# Variants of a minibinder against the copper chaperone PCu(A)C

Target, copper chaperone PCu(A)C: MDIQIATLCDFAADYGNGKLVINGTFDALRAAQLPVVHPHCSLAMRICVLPEDSGEHKMTINIIDEDGKSVDPAKMPIRADMPIKVPDEVPFLTRNLVLNFQGLKFPDEGIYHVDVTIDGELVIRLPLRVVKVENPVPPGQSAEG

Starting binder: GKTYKTTAYDEEAGFTIQSYIYLSDGYDDIEVFKENRASVEIKNDKGPRRLKTRYSYDDDDEEYEEEEYEEEE

Predicted structure:
């Protein structure tokens, strides 16, 4: 079983043709204050499965802080039962997965990780940096951009 | 070919999971999709809770499924 794509992004979709559209990949969030509620983001994944991967599989998705605690324990970890059956005449199947999060809460600055396990094995770990930023414009200066 | 879609969602938790399988011509039998359907749950203080799931393909939603269960002891 091979994970070909895994990323946080602003938006992802498959419009019905097996092509995964990914917009605005990121590994950092900037906030004026903490705690922050991030309105929307997605985890996009593309998973290639072979006939030998047929069987019952379990996936877990979690976002953890530096202490290994879920960032939102009321919502995570997310567990999926993934039965896989690749027909004999098909050399592989590909699954596009889009997980959309609304209102993720980040209590503090720091490094978080998006962890994905399959059958108890960690297969993906995406870092996410949450940074508090202050953007005062000093008197008499123009803001850039 | 056809794309088959599973949507699992949780209104309380505020997220959705969309899983897409593309089956090429000659292999786009709905029975292949049914053998690859995912189900999703969240575990919280009340135990495991299965997400509401909707399946769709080409022209119609095929079924609407909602499950919730307590953890076995």
């Amino acid at each position: 079983m091979d994970i070909q794509i895994a990323t946080l992004c602003d938006f992802a979709a498959d419009y019905g043709n097996g092509k995964l559209v990914i917009n605005g990949t990121f590994d950092a969030l900037r906030a004026a204050q903490l705690p922050v509620v991030h309105p929307h983001c997605s985890l996009a994944m593309r998973i290639c499965v072979l006939p030998e991967d047929s069987g019952e599989h379990k996936m877990t998705i979690n976002i953890i802080d530096e202490d290994g605690k879920s960032v939102d324990p009321a919502k995570m970890p997310i567990r999926a039962d993934m039965p896989i059956k690749v027909p004999d005449e098909v050399p592989f199947l590909t699954r596009n997965l889009v997980l959309n999060f609304q209102g993720l809460k980040f209590p503090d600055e720091g490094i978080y990780h998006v962890d994905v396990t399959i059958d108890g094995e960690l297969v993906i770990r995406l870092p996410l940096r949450v940074v508090k930023v202050e953007n005062p414009v000093p008197p008499g200066q123009s803001a850039e951009g | 070919g056809k794309t088959y879609k599973t949507t699992a969602y949780d209104e309380e938790a505020g997220f959705t999971i969309q899983s897409y399988i593309y089956l090429s011509d000659g292999y786009d039998d709905i029975e292949v999709f049914k053998e690859n359907r995912a189900s999703v749950e969240i575990k919280n203080d009340k135990g495991p809770r299965r997400l509401k799931t909707r399946y769709s393909y080409d022209d119609d939603d095929e079924e609407y499924e909602e499950e919730e269960y307590e953890e076995e002891e």

All structures and outcomes here were computed, and none was measured in an experiment.

## Design 1: Lys43Leu

Lys43, on the binder's third strand, lay against target Arg79. With leucine there, the design ranked far better and became the parent. Leu43 kept the Arg79 contact and reached target Pro77 through both packing and a backbone hydrogen bond. Removing a positive charge beside the arginine probably helped the strands pair.

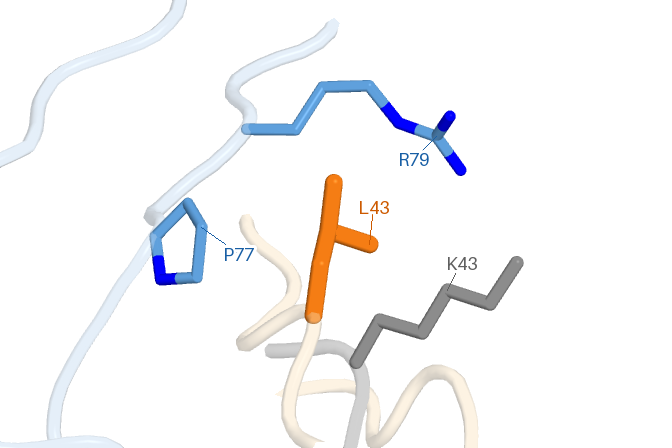
Lys43Leu, with the old side chain in gray, the new one in orange and target Pro77 and Arg79 in blue. Each close-up shows one of several predicted models, with close polar atoms joined by dashes; only those that persist from model to model count as bonds in the text.

## Design 2: Phe15Leu

On the binder's second strand, Phe15 rested on target Ile78, Leu99 and Phe101. Leucine was predicted to boost binding and was carried forward. It kept Ile78 and Phe101, while binder Ile42 gained a contact with target Met76. The smaller side chain may have fitted this hydrophobic patch more comfortably.

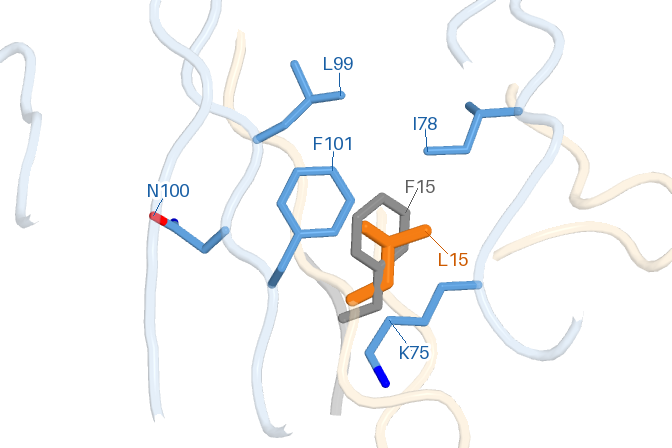
Phe15Leu among target Ile78, Leu99 and Phe101.

## Design 3: Ala38Asp

Ala38, in a binder loop, touched target Met82. The modelled interface deteriorated with aspartate, so alanine stayed. Asp38 formed a salt bridge with target Arg95 but left Met82. The ion pair apparently did not repay the cost of putting a charge where a nonpolar contact had been.

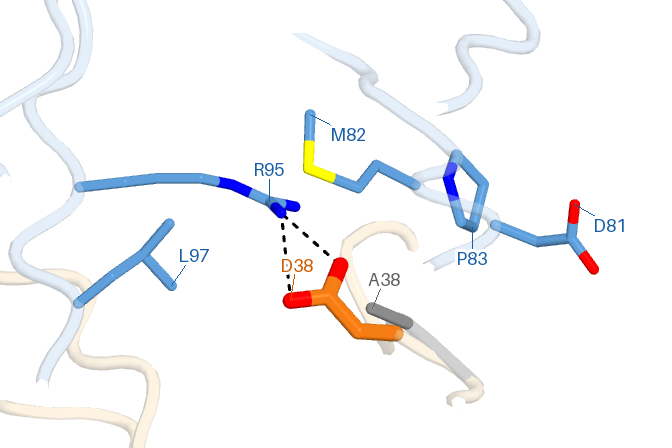
Ala38Asp near target Asp81, Met82 and Arg95.

## Design 4: Gln18Glu

Binder Gln18, on the second strand, paired through its backbone with target Val98. Glutamate left the ranking about level and was not adopted. The same hydrogen bond persisted, presumably because a side chain of similar shape left the backbone undisturbed.

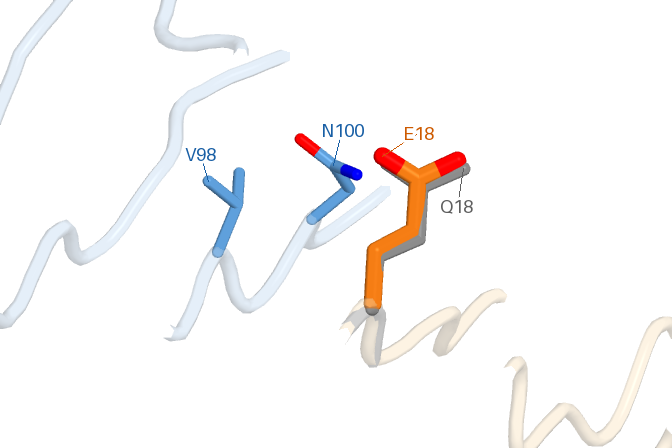
Gln18Glu beside target Val98 and Asn100.

## Design 5: Ala38Ser

This change added a hydroxyl to binder Ala38, the loop residue against target Met82. Predicted binding hardly moved, and the parent stood. Unlike aspartate, serine held on to Met82, suggesting that the site accepted small, uncharged residues.

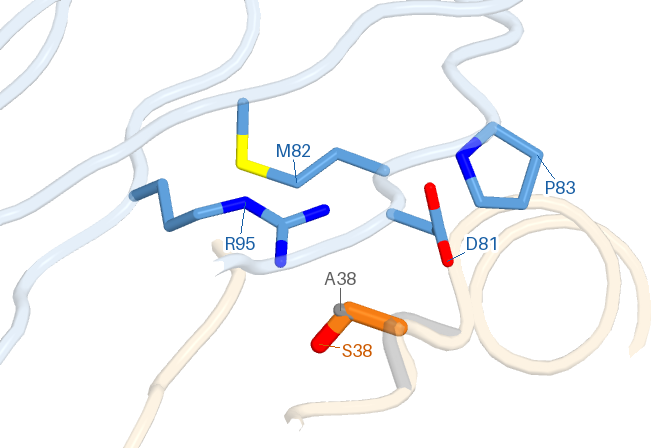
Ala38Ser with target Asp81, Met82, Pro83 and Arg95.

## Design 6: Ile42Asn

Ile42, on the binder's third strand, nestled against target Lys75 and Met76. The asparagine design ranked far worse and was dropped. Asn42 found no lasting partner, and binder Tyr20 and Tyr22 lost their hydrogen bonds to target Asp14. A polar amide was probably a poor match for methionine and the aliphatic stem of lysine.

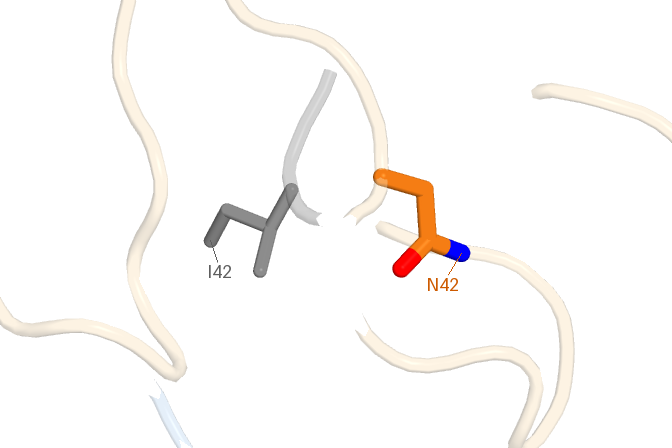
Ile42Asn, with the parent laid onto the new pose and no target residue near enough to draw.

## Design 7: Leu43Phe

Binder Leu43 leaned on target Arg79 and shared a backbone hydrogen bond with Pro77. Phenylalanine ranked about the same, so leucine remained. The ring preserved both interactions, which suggests that being uncharged and hydrophobic mattered more here than exact shape.

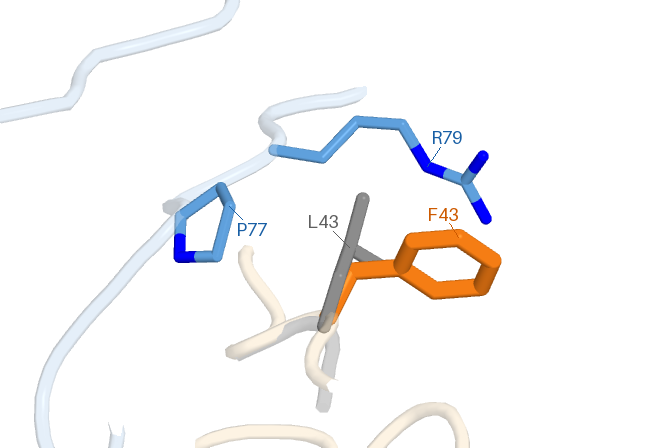
Leu43Phe against target Pro77 and Arg79.

## Design 8: Arg49Ile

Arg49, on the binder's fourth strand, only grazed target Ala74. Isoleucine made little difference to predicted binding and was not kept. It had no persistent contact with the target, consistent with a position at the fringe of the interface.

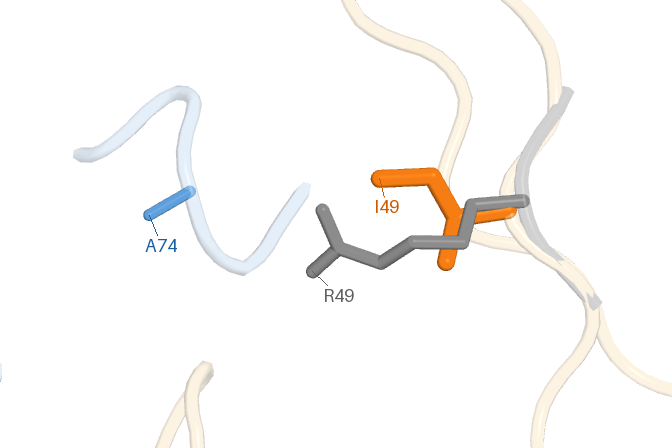
Arg49Ile near target Ala74.

## Design 9: Glu41Asp

On the third strand, binder Glu41 held target Arg79 by backbone pairing and a salt bridge, but also sat near the like charge of target Asp81. Shortening it to aspartate left the design level with the parent, which was retained. Asp41 reproduced all these interactions, so the balance of attraction and repulsion probably changed little.

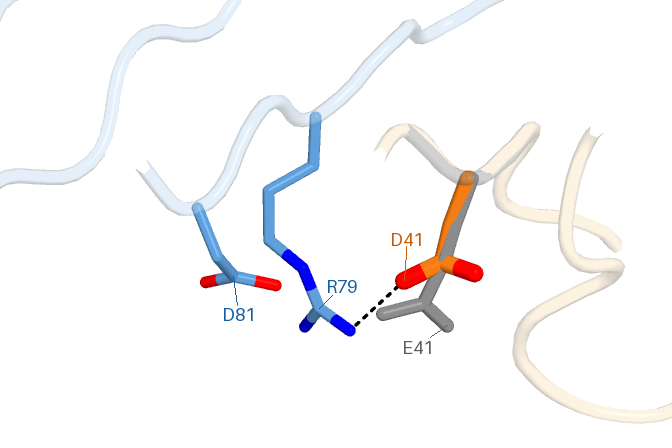
Glu41Asp opposite target Arg79 and Asp81.

## Design 10: Gly14Leu

Gly14 began the binder's second strand, hydrogen-bonded to the backbone of target Gln102. Leucine was predicted to diminish binding sharply and was rejected. The binder could no longer be placed reliably, so no contacts explain the loss. The position may need glycine's small size or its backbone freedom.

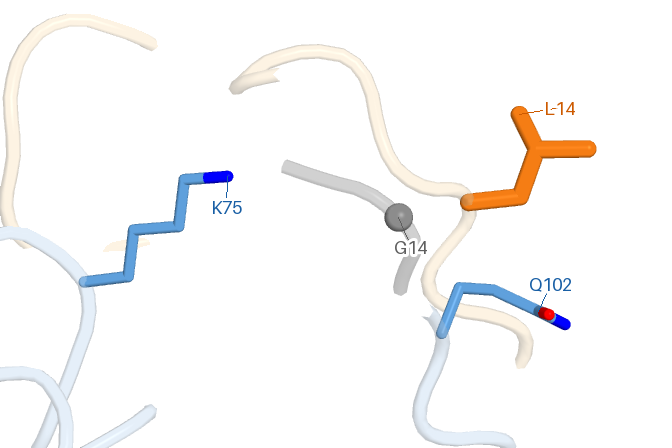
Gly14Leu with target Lys75 and Gln102.

## Design 11: Glu35Met

Glu35, in the binder's helix, lay alongside target Lys85. The modelled interface was about as good with methionine, and the parent stayed. Met35 touched the same lysine, implying that this contact did not depend on a negative charge.

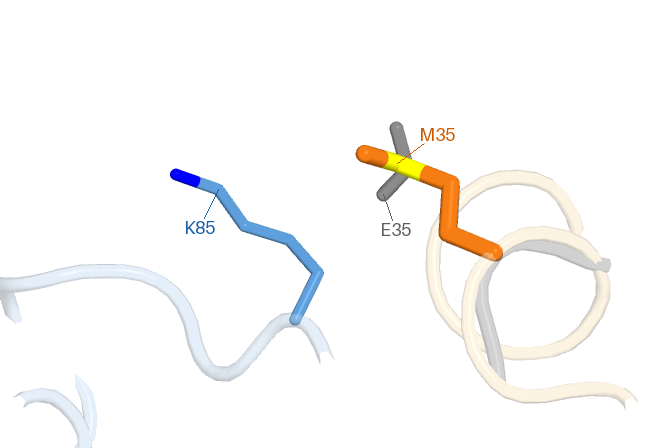
Glu35Met beside target Lys85.

## Design 12: Thr16Asn

Binder Thr16, on the second strand, paired with the backbone of target Asn100. Asparagine ranked far worse and was discarded. The binder shifted, Asn16 made no stable contact, and binder Ile21 came away from target Arg95. Beta-branched threonine favors an extended backbone more than asparagine does, which may have kept the strand in place.

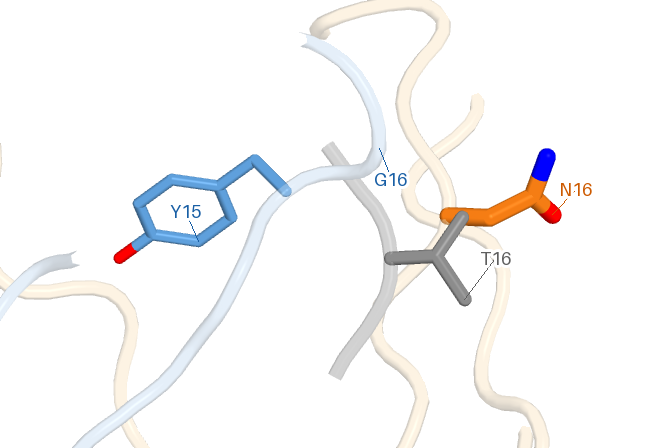
Thr16Asn near target Tyr15 and Gly16, with the parent laid onto the new pose.

## Design 13: Ile17Arg

Next along that binder strand, Ile17 sat against target Ile78 and Leu99. With arginine the modelled interface deteriorated badly, and isoleucine was retained. No dependable pose emerged, plausibly because this hydrophobic patch could not accommodate a long, charged side chain.

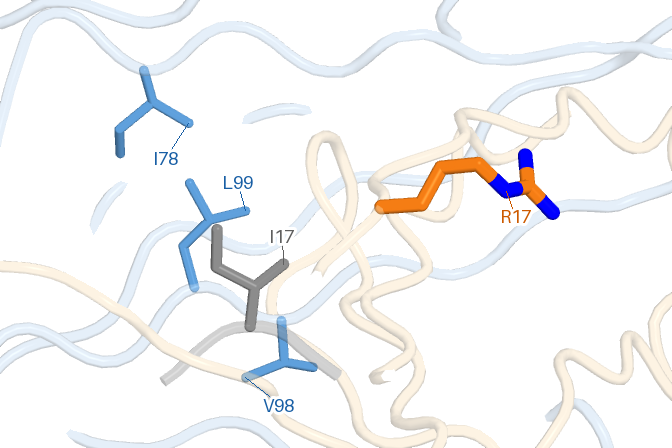
Ile17Arg laid onto the parent's pose, with target Ile78, Val98 and Leu99.

## Design 14: Ser24Pro

Ser24, in the loop after the binder's second strand, touched target Phe92 and hydrogen-bonded to its backbone. The proline design ranked better and became the parent. Pro24 gave up Phe92 for target Val90, and binder Tyr27 settled against target Pro87 and Val90. Proline may have stiffened the loop in a shape whose nonpolar contacts outweighed the lost hydrogen bonds.

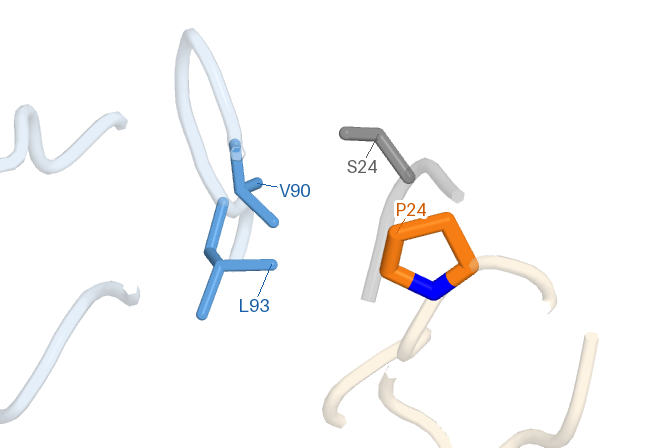
Ser24Pro by target Val90 and Leu93, with the parent laid onto the new pose.

## Design 15: Gln18Tyr

Here tyrosine replaced binder Gln18, the backbone partner of target Val98. Predicted binding fell steeply, so glutamine stayed. In a shifted pose, Tyr18 met target Asp14 and Asn96, previously the partners of binder Tyr20, while binder Thr3 lost target Gly16. It looked as though the strand had slipped by two residues to accommodate the ring, something the smaller glutamate had not provoked.

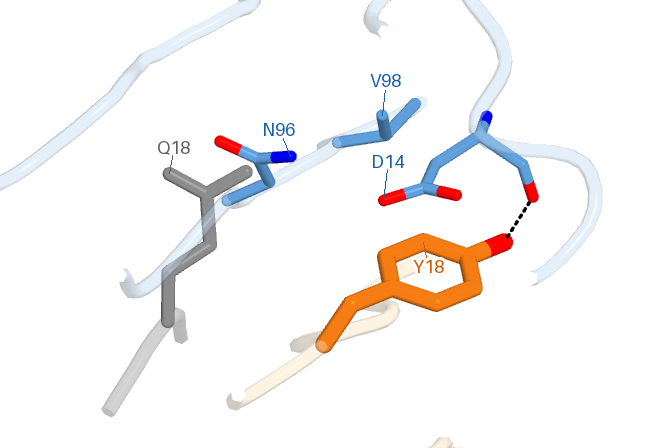
Gln18Tyr with target Asp14, Asn96 and Val98, the parent superposed on the new pose.

## Design 16: Tyr20Ser

Binder Tyr20, also on the second strand, rested on target Asp14 and paired with the backbone of Asn96. Serine ranked worse and was set aside. Both interactions survived, though binder Pro24 lost target Val90. The short side chain probably covered less of the target than the ring had.

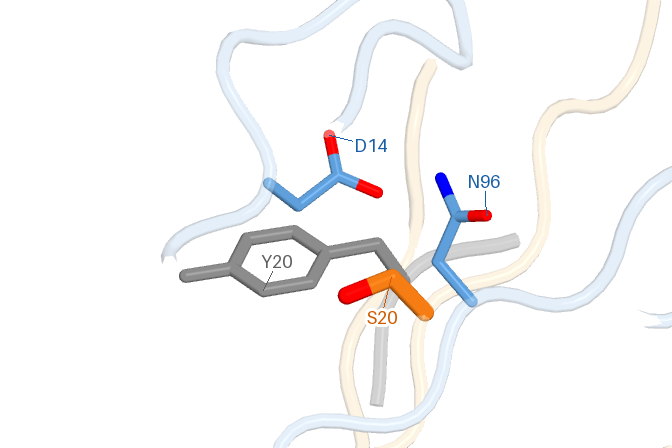
Tyr20Ser beside target Asp14 and Asn96.

## Design 17: Glu41Gln

This change neutralized binder Glu41, which lay against target Arg79 in a salt bridge, close to target Asp81. The ranking was essentially unchanged, and glutamate remained. Gln41 kept only the backbone bond to Arg79, so the losses of attraction and repulsion may have cancelled.

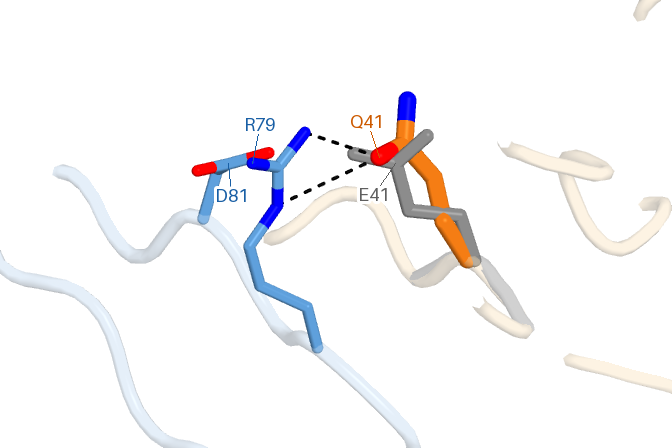
Glu41Gln opposite target Arg79 and Asp81.

## What the target wants from a binder

The best was design 14, which carried Lys43Leu, Phe15Leu and Ser24Pro. It ranked far better than the start, and its interface was predicted with confidence.

Final binder: GKTYKTTAYDEEAGLTIQSYIYLPDGYDDIEVFKENRASVEILNDKGPRRLKTRYSYDDDDEEYEEEEYEEEE

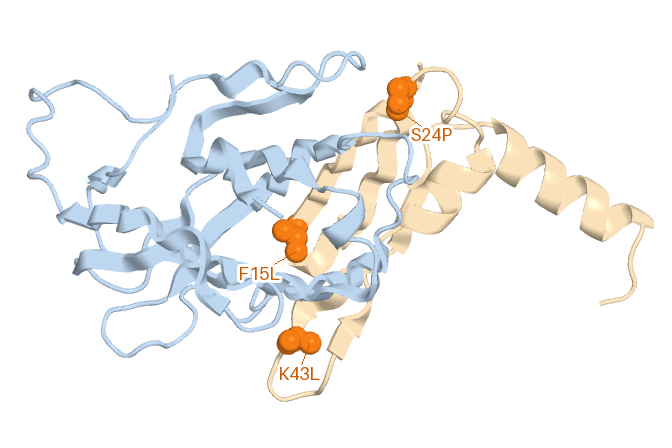
The final complex, with the target in pale blue, the binder in pale orange and the changed side chains as orange spheres.

The predictions favored backbone pairing along two binder strands: positions 14, 16, 18 and 20 with target Gln102, Asn100, Val98 and Asn96, and positions 39, 41 and 43 with target Asp81, Arg79 and Pro77. Around that frame they favored hydrophobic binder side chains, with Leu15 and Ile17 on the patch around target Ile78, Ile42 against target Lys75 and Met76, and leucine or phenylalanine at 43. They also preferred the binder's Tyr20 to serine, proline at 24, and a small neutral residue at 38. Binder positions 35, 41 and 49 tolerated the changes tried.

The predictions argued against lysine at binder position 43, aspartate at 38, and polar or charged replacements for Ile17 and Ile42. The pairing residues of the second strand also called for care, since leucine for Gly14, asparagine for Thr16 and tyrosine for Gln18 each greatly diminished predicted binding, even though the parent's contacts there ran through the backbone.